The target is a DUF3088 family protein from Permianibacter, possibly a single domain of it: MERETLFLLSPNFADTKVGPIPFFCIHCAAVEGMLSYFPELQQLLEVKRIAFPRPRPEVIAVLGEAHQSCPVLAVAKPHPGAQHLLKQSTETGNYFVAGPEAIAAYLAIVYGIAAAHPKMP

The starting binder is a nanobody of 124 residues: QVQLQESGGGLVQAGGSLRLSCAASEHDDSIYVVGWFRQAPGKEREFVAAIFLRVDSTYYADSVKGRFTISRDNAKRTQYLQMSSLKPEDTAVYYCAAKSGITAFVNPNYYDYWGQGTQVTVSS

In silico complex, binder last:
Amino acid sequence: MERETLFLLSPNFADTKVGPIPFFCIHCAAVEGMLSYFPELQQLLEVKRIAFPRPRPEVIAVLGEAHQSCPVLAVAKPHPGAQHLLKQSTETGNYFVAGPEAIAAYLAIVYGIAAAHPKMP
Amino acid sequence: QVQLQESGGGLVQAGGSLRLSCAASEHDDSIYVVGWFRQAPGKEREFVAAIFLRVDSTYYADSVKGRFTISRDNAKRTQYLQMSSLKPEDTAVYYCAAKSGITAFVNPNYYDYWGQGTQVTVSS
């Protein structure tokens, strides 16, 4: 993996088990906001926007069947300063960061963007 | 503070190769990006390439992509710009620079540390 890969759900998806209206993932939207604030990330990350329904083949290929939740960042090379944020797929051996708060912290440590403020301003 | 020193410039025929070096005087964990810029006479400094130290990723300006490769030797605190298939339009003073964070990494005004520059001249 040459570039670290960020998997996000595309908005306006159906989930008829919840309701007949379109939905978006609020946690993926938070990560989309980070890409909007720091557009250089789009030059350095592989950003893949995928469909909501499982199975999610692009995520499975990198992280295995057990780790399909989005947002998720597949990590190319573990950085010692970010080790506390990393999980590892036993199926693929690849490292990853799951969820918007951990992804924000990882991006601040490894890419040097601004850190997420710990409190609502 | 960190001081940067370029070396390896010179005169080369079109189609030739050169390897530039950028040596840092000390280790600085706050540096995220080492960038290469160049400036031809009468022109503004332009972005050439960058290496992102914490992810070992590289990024190249379109004009050099496929011809230039940036690499590093952490033990020597040195970054390299391997230039191949050189063209007369590559003639410039080449600078290495360093910054914290990735914001505006193509913009020379956002770099905190600069080398003195090394001349590259590509003859027809």
């Amino acid at each position: 993996m040459e570039r670290e890969t960020l998997f996000l759900l595309s908005p306006n998806f159906a989930d008829t088990k919840v309701g007949p209206i379109p939905f978006f993932c609020i946690h993926c939207a938070a990560v989309e906001g980070m890409l909007s604030y720091f557009p250089e990330l789009q030059q350095l990350l592989e950003v893949k926007r995928i469909a909501f329904p499982r199975p999610r083949p692009e995520v499975i290929a990198v992280l295995g069947e057990a780790h399909q939740s989005c947002p998720v960042l597949a990590v190319a090379k573990p950085h010692p300063g970010a080790q506390h944020l990393l999980k590892q797929s036993t199926e693929t051996g690849n490292y990853f960061v799951a969820g918007p708060e951990a992804i924000a912290a990882y991006l601040a440590i490894v890419y040097g963007i601004a850190a997420a403020h710990p409190k609502m301003p | 503070q960190v001081q940067l020193q370029e070396s390896g410039g010179g005169l080369v025929q079109a189609g030739g190769s050169l390897r530039l070096s950028c040596a840092a005087s000390e280790h600085d964990d706050s540096i995220y990006v080492v960038g290469w810029f160049r400036q031809a006479p009468g022109k503004e400094r332009e972005f050439v390439a960058a290496i992102f130290l914490r992810v070992d990723s590289t990024y190249y300006a379109d004009s050099v992509k496929g011809r230039f490769t940036i690499s590093r030797d952490n033990a020597k605190r040195t970054q390299y710009l391997q230039m191949s298939s050189l063209k007369p339009e590559d003639t410039a003073v080449y600078y290495c620079a360093a910054k914290s964070g990735i914001t505006a990494f193509v913009n020379p005004n956002y770099y905190d540390y600069w080398g003195q520059g090394t001349q590259v001249t590509v003859s027809s």

The site is built from two helical stretches of the target, one carrying E40, L41, Q43 and L44, the other I109, V110 and Y111. Loops surround them, including the N-terminus, K77 and H79, and G112 and I113. All three nanobody CDRs reach this mixture of hydrophobic and polar side chains. Numbering is sequential along each chain, rather than by an antibody scheme.

Every structure here is computed, and every binding outcome is inferred from those structures, with nothing measured. Each trial mutates the best design so far, the template, and is compared with it.

## Trial 1: F52->T

The binder's F52, in CDR2, packs against target L44. After F52->T, predicted binding is better than the template's, and the mutation is kept.

Threonine still touches L44, but the gains lie further along the loop. Binder S57 now packs on L44 and hydrogen bonds to its backbone, while the backbone of binder T58 bonds to target R3. Removing the ring probably lets CDR2 settle closer.

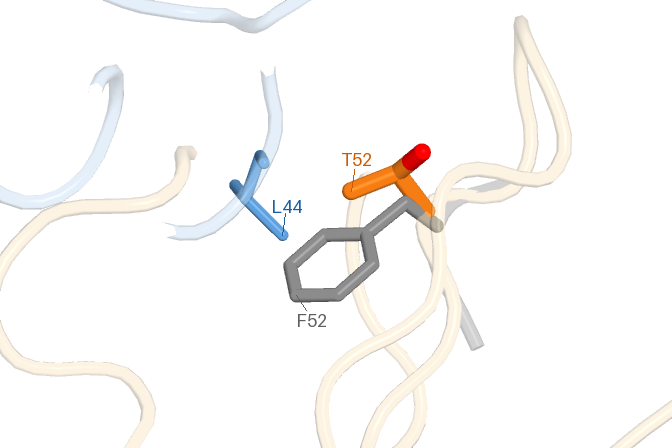
F52->T beside target L44, with the old side chain in gray, the new one in orange and target residues in blue. These views use one predicted model apiece and draw its polar contacts as dashes; the discussion ignores those that don't recur across predictions.

## Trial 2: Y32->R

In CDR1, Y32 lies against target V110, Y111 and G112 and hydrogen bonds to the backbone of I109. Y32->R is likely to be very detrimental to binding.

The variant has no reliable docked position, so there are no new contacts to inspect. A flexible, charged side chain may be a poor partner for this largely nonpolar helix end.

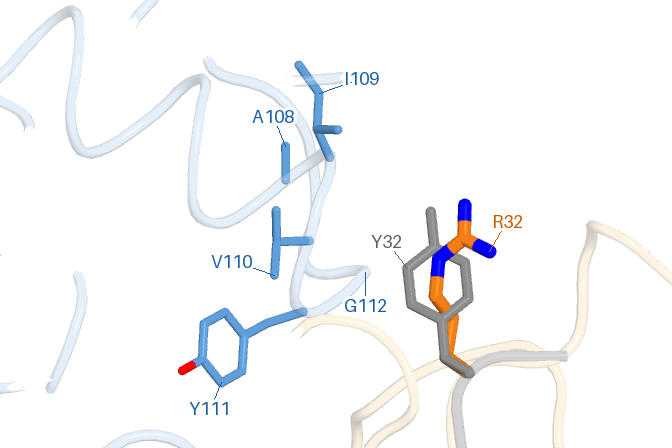
Y32->R superposed on the template's pose, near target I109, V110, Y111 and G112.

## Trial 3: F105->R

The CDR3 residue F105 rests on target E40, Q43 and L44. F105->R produces much looser predicted binding than the template.

The complex is no longer modelled with confidence. Although arginine could in principle pair with E40, this spot seems to favor a ring covering L44 and the aliphatic parts of its polar neighbors.

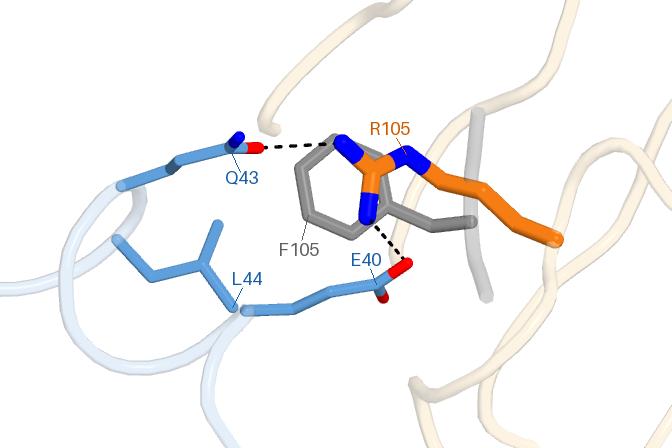
F105->R with target E40, Q43 and L44.

## Trial 4: F105->I

F105->I puts an aliphatic side chain in place of the same ring over target E40, Q43 and L44. Binding is predicted to be far worse than the template's.

Again no dependable pose emerges. Hydrophobicity alone appears insufficient: isoleucine branches close to the backbone and lacks the reach and flat face of phenylalanine.

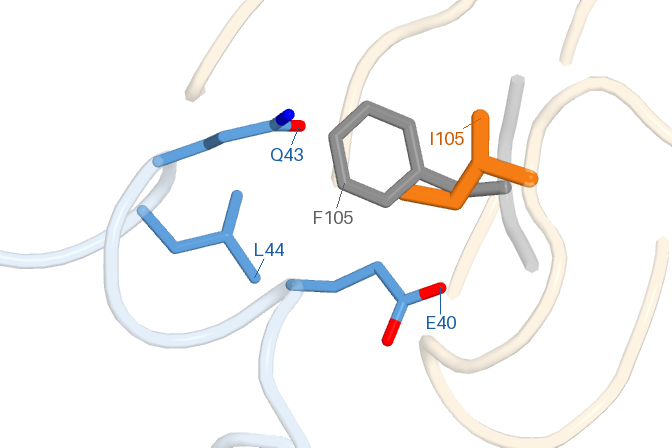
F105->I with target E40, Q43 and L44.

## Trial 5: Y32->I

Y32->I removes the CDR1 tyrosine that bonds to the target's I109 backbone and covers V110, Y111 and G112. The mutation is likely beneficial for binding, and it joins the template.

I32 packs only on Y111, so the contacts alone do not explain the gain. Taken with the arginine result, it suggests that a compact nonpolar group suits this position and that the hydrogen bond is dispensable.

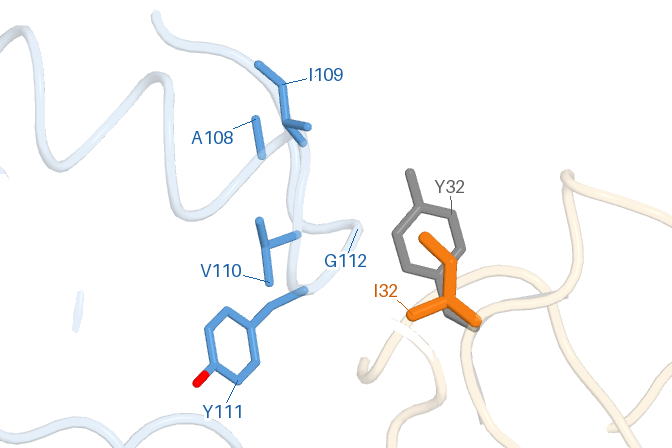
Y32->I with target I109, V110, Y111 and G112.

## Trial 6: Y59->H

Binder Y59, at the end of CDR2, packs against target Q43. Y59->H gives looser modelled binding, so tyrosine stays.

Histidine keeps the packing and even adds a hydrogen bond to Q43. The loss has no obvious source in these contacts, though the smaller, more polar ring may bury less surface.

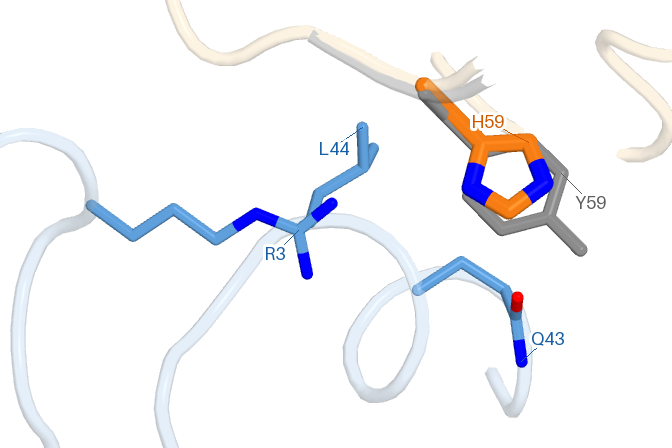
Y59->H with target R3, Q43 and L44.

## Trial 7: I102->H

I102, in CDR3, sits among target E40, L41, L44, Y111 and I113, and its backbone hydrogen bonds to that of Y111. Predicted binding after I102->H is much worse than the template's.

No convincing complex is obtained. The surroundings amount to a mostly hydrophobic pocket between the helices, where a flat, polar imidazole would probably fit poorly and be costly to strip of water.

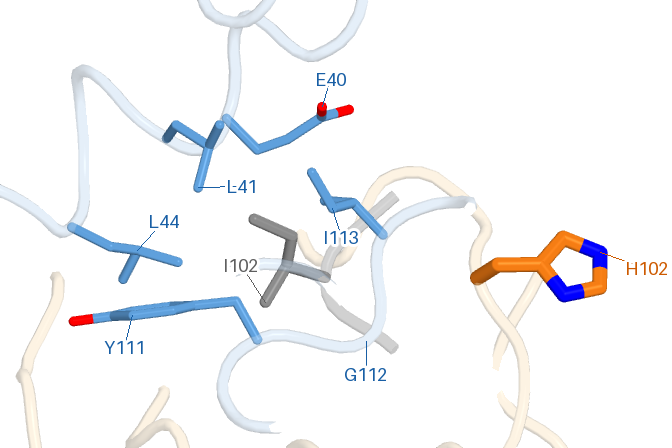
I102->H superposed on the template's pose, among target E40, L41, L44, Y111 and I113.

## Trial 8: I32->F, R54->G and V55->P

Binder I32 touches target Y111. In CDR2, R54 packs on H79 and V110 and bonds to the I109 backbone, while V55 contacts E4, V110 and Y111. Together, I32->F, R54->G and V55->P are expected to harm binding severely.

The model finds no secure placement. Glycine removes the arginine side chain, proline could reshape the loop, and phenylalanine restores bulk in CDR1, but their effects cannot be separated.

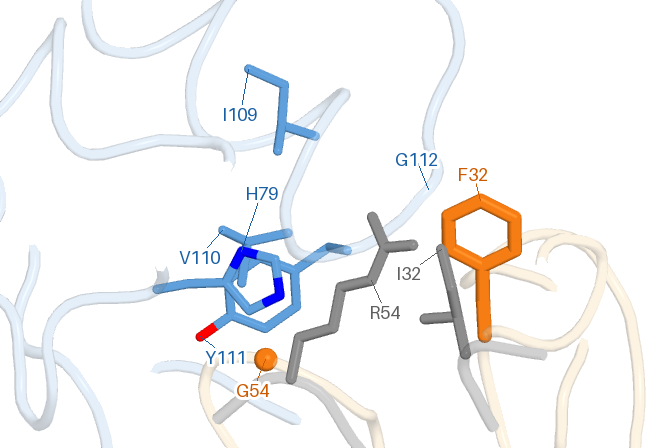
I32->F and R54->G superposed on the template's pose, near target H79, I109, V110 and Y111.

## Trial 9: S57->I

S57, in CDR2, packs on target L44 and hydrogen bonds to its backbone. S57->I produces tighter predicted binding and is carried forward.

Isoleucine gives up the hydrogen bond but packs on both L44 and R3. Its neighbors adjust: T52 moves its contact from L44 to Y111, V55 loses Y111, D56 adds packing on K77, and Y59 reaches L44. The larger nonpolar side chain probably fills space between L44 and the N-terminal loop that serine left open.

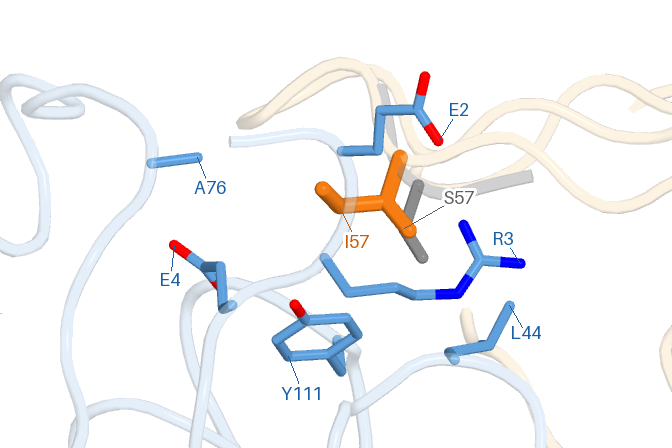
S57->I with target R3, E4, L44 and Y111.

## Trial 10: F105->L

F105->L tries leucine where the CDR3 ring spans target E40, Q43 and L44. Modelled binding is worse than the template's.

This variant does hold a pose, but L105 touches only L44. Leucine, branching further out than isoleucine, may mimic phenylalanine more closely while still being too small to cover E40 and Q43.

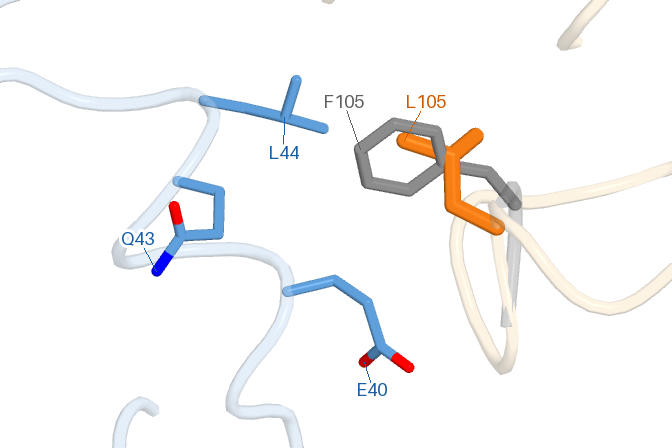
F105->L with target E40, Q43 and L44.

## Trial 11: T58->Y

The binder's T58 meets target R3 through a backbone hydrogen bond. T58->Y is likely neutral for binding, and the template is unchanged.

The bond survives, as one might expect of a main-chain interaction, and the ring finds no partner. Nearby, binder V55 takes over from T52 in packing on target Y111, with no apparent net effect.

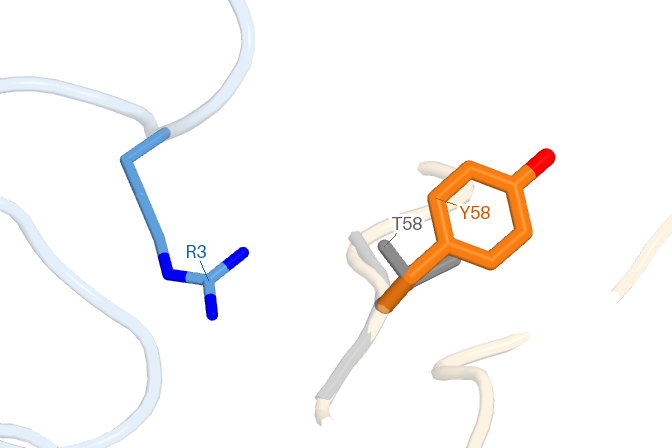
T58->Y beside target R3.

## Trial 12: S100->G, T103->V and V106->T

In CDR3, S100 grazes target G112, T103 just brushes E40, and V106 has no consistent target contact. S100->G, T103->V and V106->T together give tighter predicted binding, and all three enter the template.

The contacts hardly change: V103 adds a faint touch on F38, G100 still skims G112, and T106 remains uninvolved. They do not account for the improvement. The loop may present I102 and F105 more favorably, but no single mutation can take the credit.

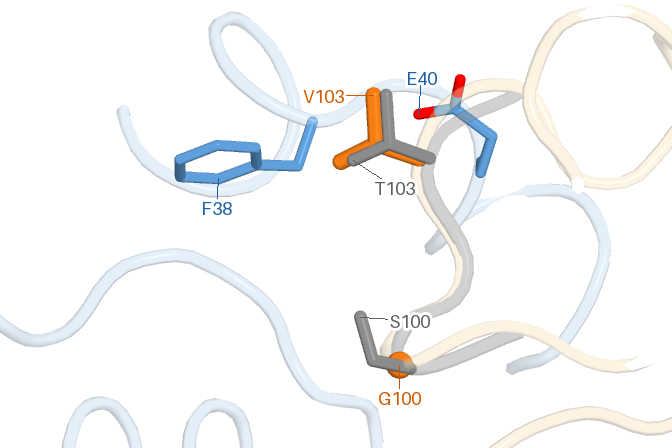
T103->V and S100->G, with target F38 and E40.

## Trial 13: I102->S

I102->S shortens the CDR3 side chain lodged among target E40, L41, L44, Y111 and I113. Binding is computed to be far worse than the template's.

The pose becomes uncertain. Serine could still offer the backbone bond to Y111, but would leave the pocket largely empty. As with histidine, the likely problem is the loss of well-fitted nonpolar packing.

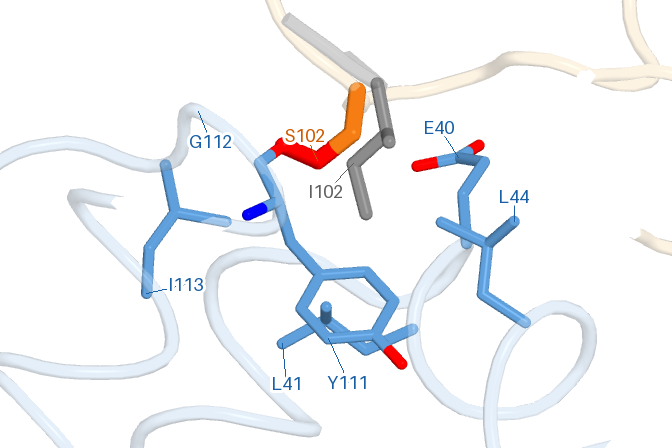
I102->S among target E40, L41, L44, Y111 and I113.

## Trial 14: R54->L, I102->E and F105->V

Binder R54 contacts target H79, V110 and the I109 backbone, I102 fills the pocket between the helices, and F105 covers E40, Q43 and L44. The combination of R54->L, I102->E and F105->V is likely to be highly detrimental to binding.

No trustworthy pose remains. Glutamate would bring a negative charge into the pocket beside target E40, and valine is smaller than the aliphatic residues already tried at 105. Either could suffice, so we learn little about R54.

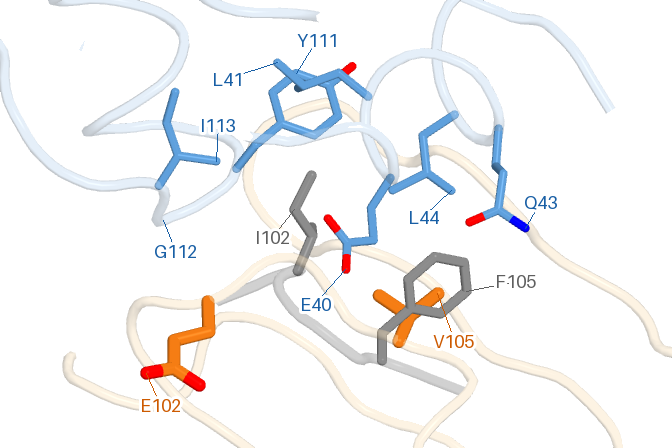
I102->E and F105->V superposed on the template's pose, near target E40, L41, Q43, L44 and Y111.

## Trial 15: V103->Y

V103, in CDR3, makes only glancing contact with target F38 and E40. V103->Y produces looser modelled binding, so valine is retained.

Tyrosine loses the touch on F38 and merely brushes E40. Such marginal contacts explain little, though a bulky ring may disturb the loop immediately beside I102.

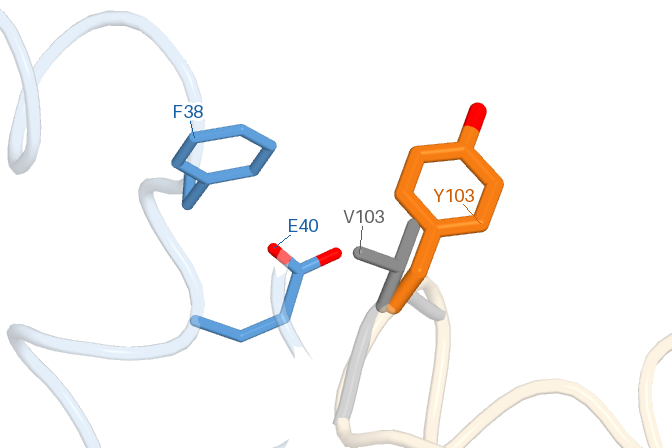
V103->Y with target F38 and E40.

## Trial 16: T58->I

T58->I changes the CDR2 residue whose backbone bonds to target R3. Predicted binding is on par with the template's, and threonine stays.

I58 makes the same bond and adds nothing. With threonine, tyrosine and isoleucine all faring alike, this position appears to contribute through its main chain.

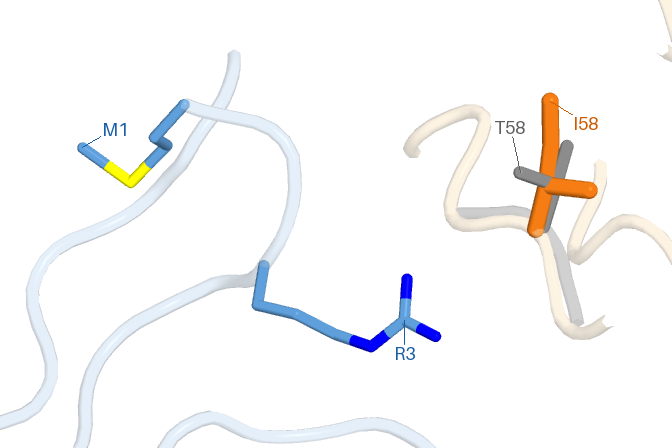
T58->I with target M1 and R3.

## Trial 17: Y59->W, I102->F and F105->N

Binder Y59 now hydrogen bonds to target Q43 and packs on Q43 and L44. I102 occupies its pocket, and F105 lies over E40, Q43 and L44. Y59->W, I102->F and F105->N are together expected to weaken binding greatly.

The variant cannot be placed confidently. Phenylalanine may overfill the pocket, asparagine gives up the aromatic cover, and tryptophan may crowd Q43, but none is tested alone.

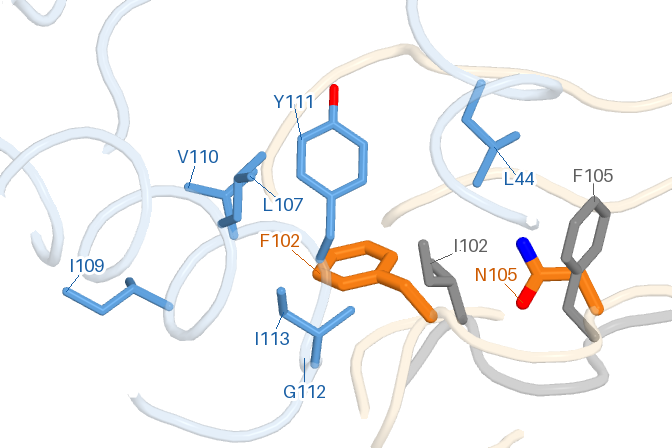
I102->F and F105->N superposed on the template's pose, near target L44, V110, Y111 and I113.

## What the target favors

The best design is the template established in trial 12, carrying Y32->I, F52->T, S57->I, S100->G, T103->V and V106->T. Its interface is confidently modelled, and it is predicted to bind far better than the starting nanobody.

Its sequence is: QVQLQESGGGLVQAGGSLRLSCAASEHDDSIIVVGWFRQAPGKEREFVAAITLRVDITYYADSVKGRFTISRDNAKRTQYLQMSSLKPEDTAVYYCAAKGGIVAFTNPNYYDYWGQGTQVTVSS

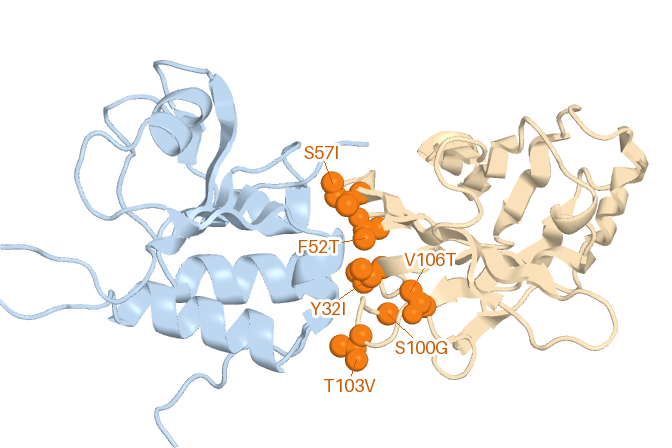
The final complex, with the target in pale blue, the binder in pale orange and side chains that differ from the start as orange spheres.

The predictions favor a binder that packs closely around target L44 and Y111. In CDR3, that means isoleucine at 102 for the hydrophobic pocket and phenylalanine at 105 across E40, Q43 and L44. Every variant that replaces either fares worse. Around this core, they favor compact side chains at binder positions 32 and 52, isoleucine at 57 between target L44 and R3, and tyrosine over histidine at 59.

Polar contacts complete the modelled interface. Binder R54 bonds to the target's I109 backbone and D56 forms a salt bridge with K77, although neither is tested alone. Framework R72 also lies near K77, a possible repulsion that remains unexplored. The binder's backbone bonds to target R3, Y111 and E40 from positions 58, 102 and 104, and the side chain at 58 appears free to vary.

The predictions argue against polar residues at 102, aliphatic or charged substitutes at 105, arginine at 32 and a bulky ring at 103. On this surface, a well-fitted nonpolar side chain generally appears to be worth more than an extra hydrogen bond.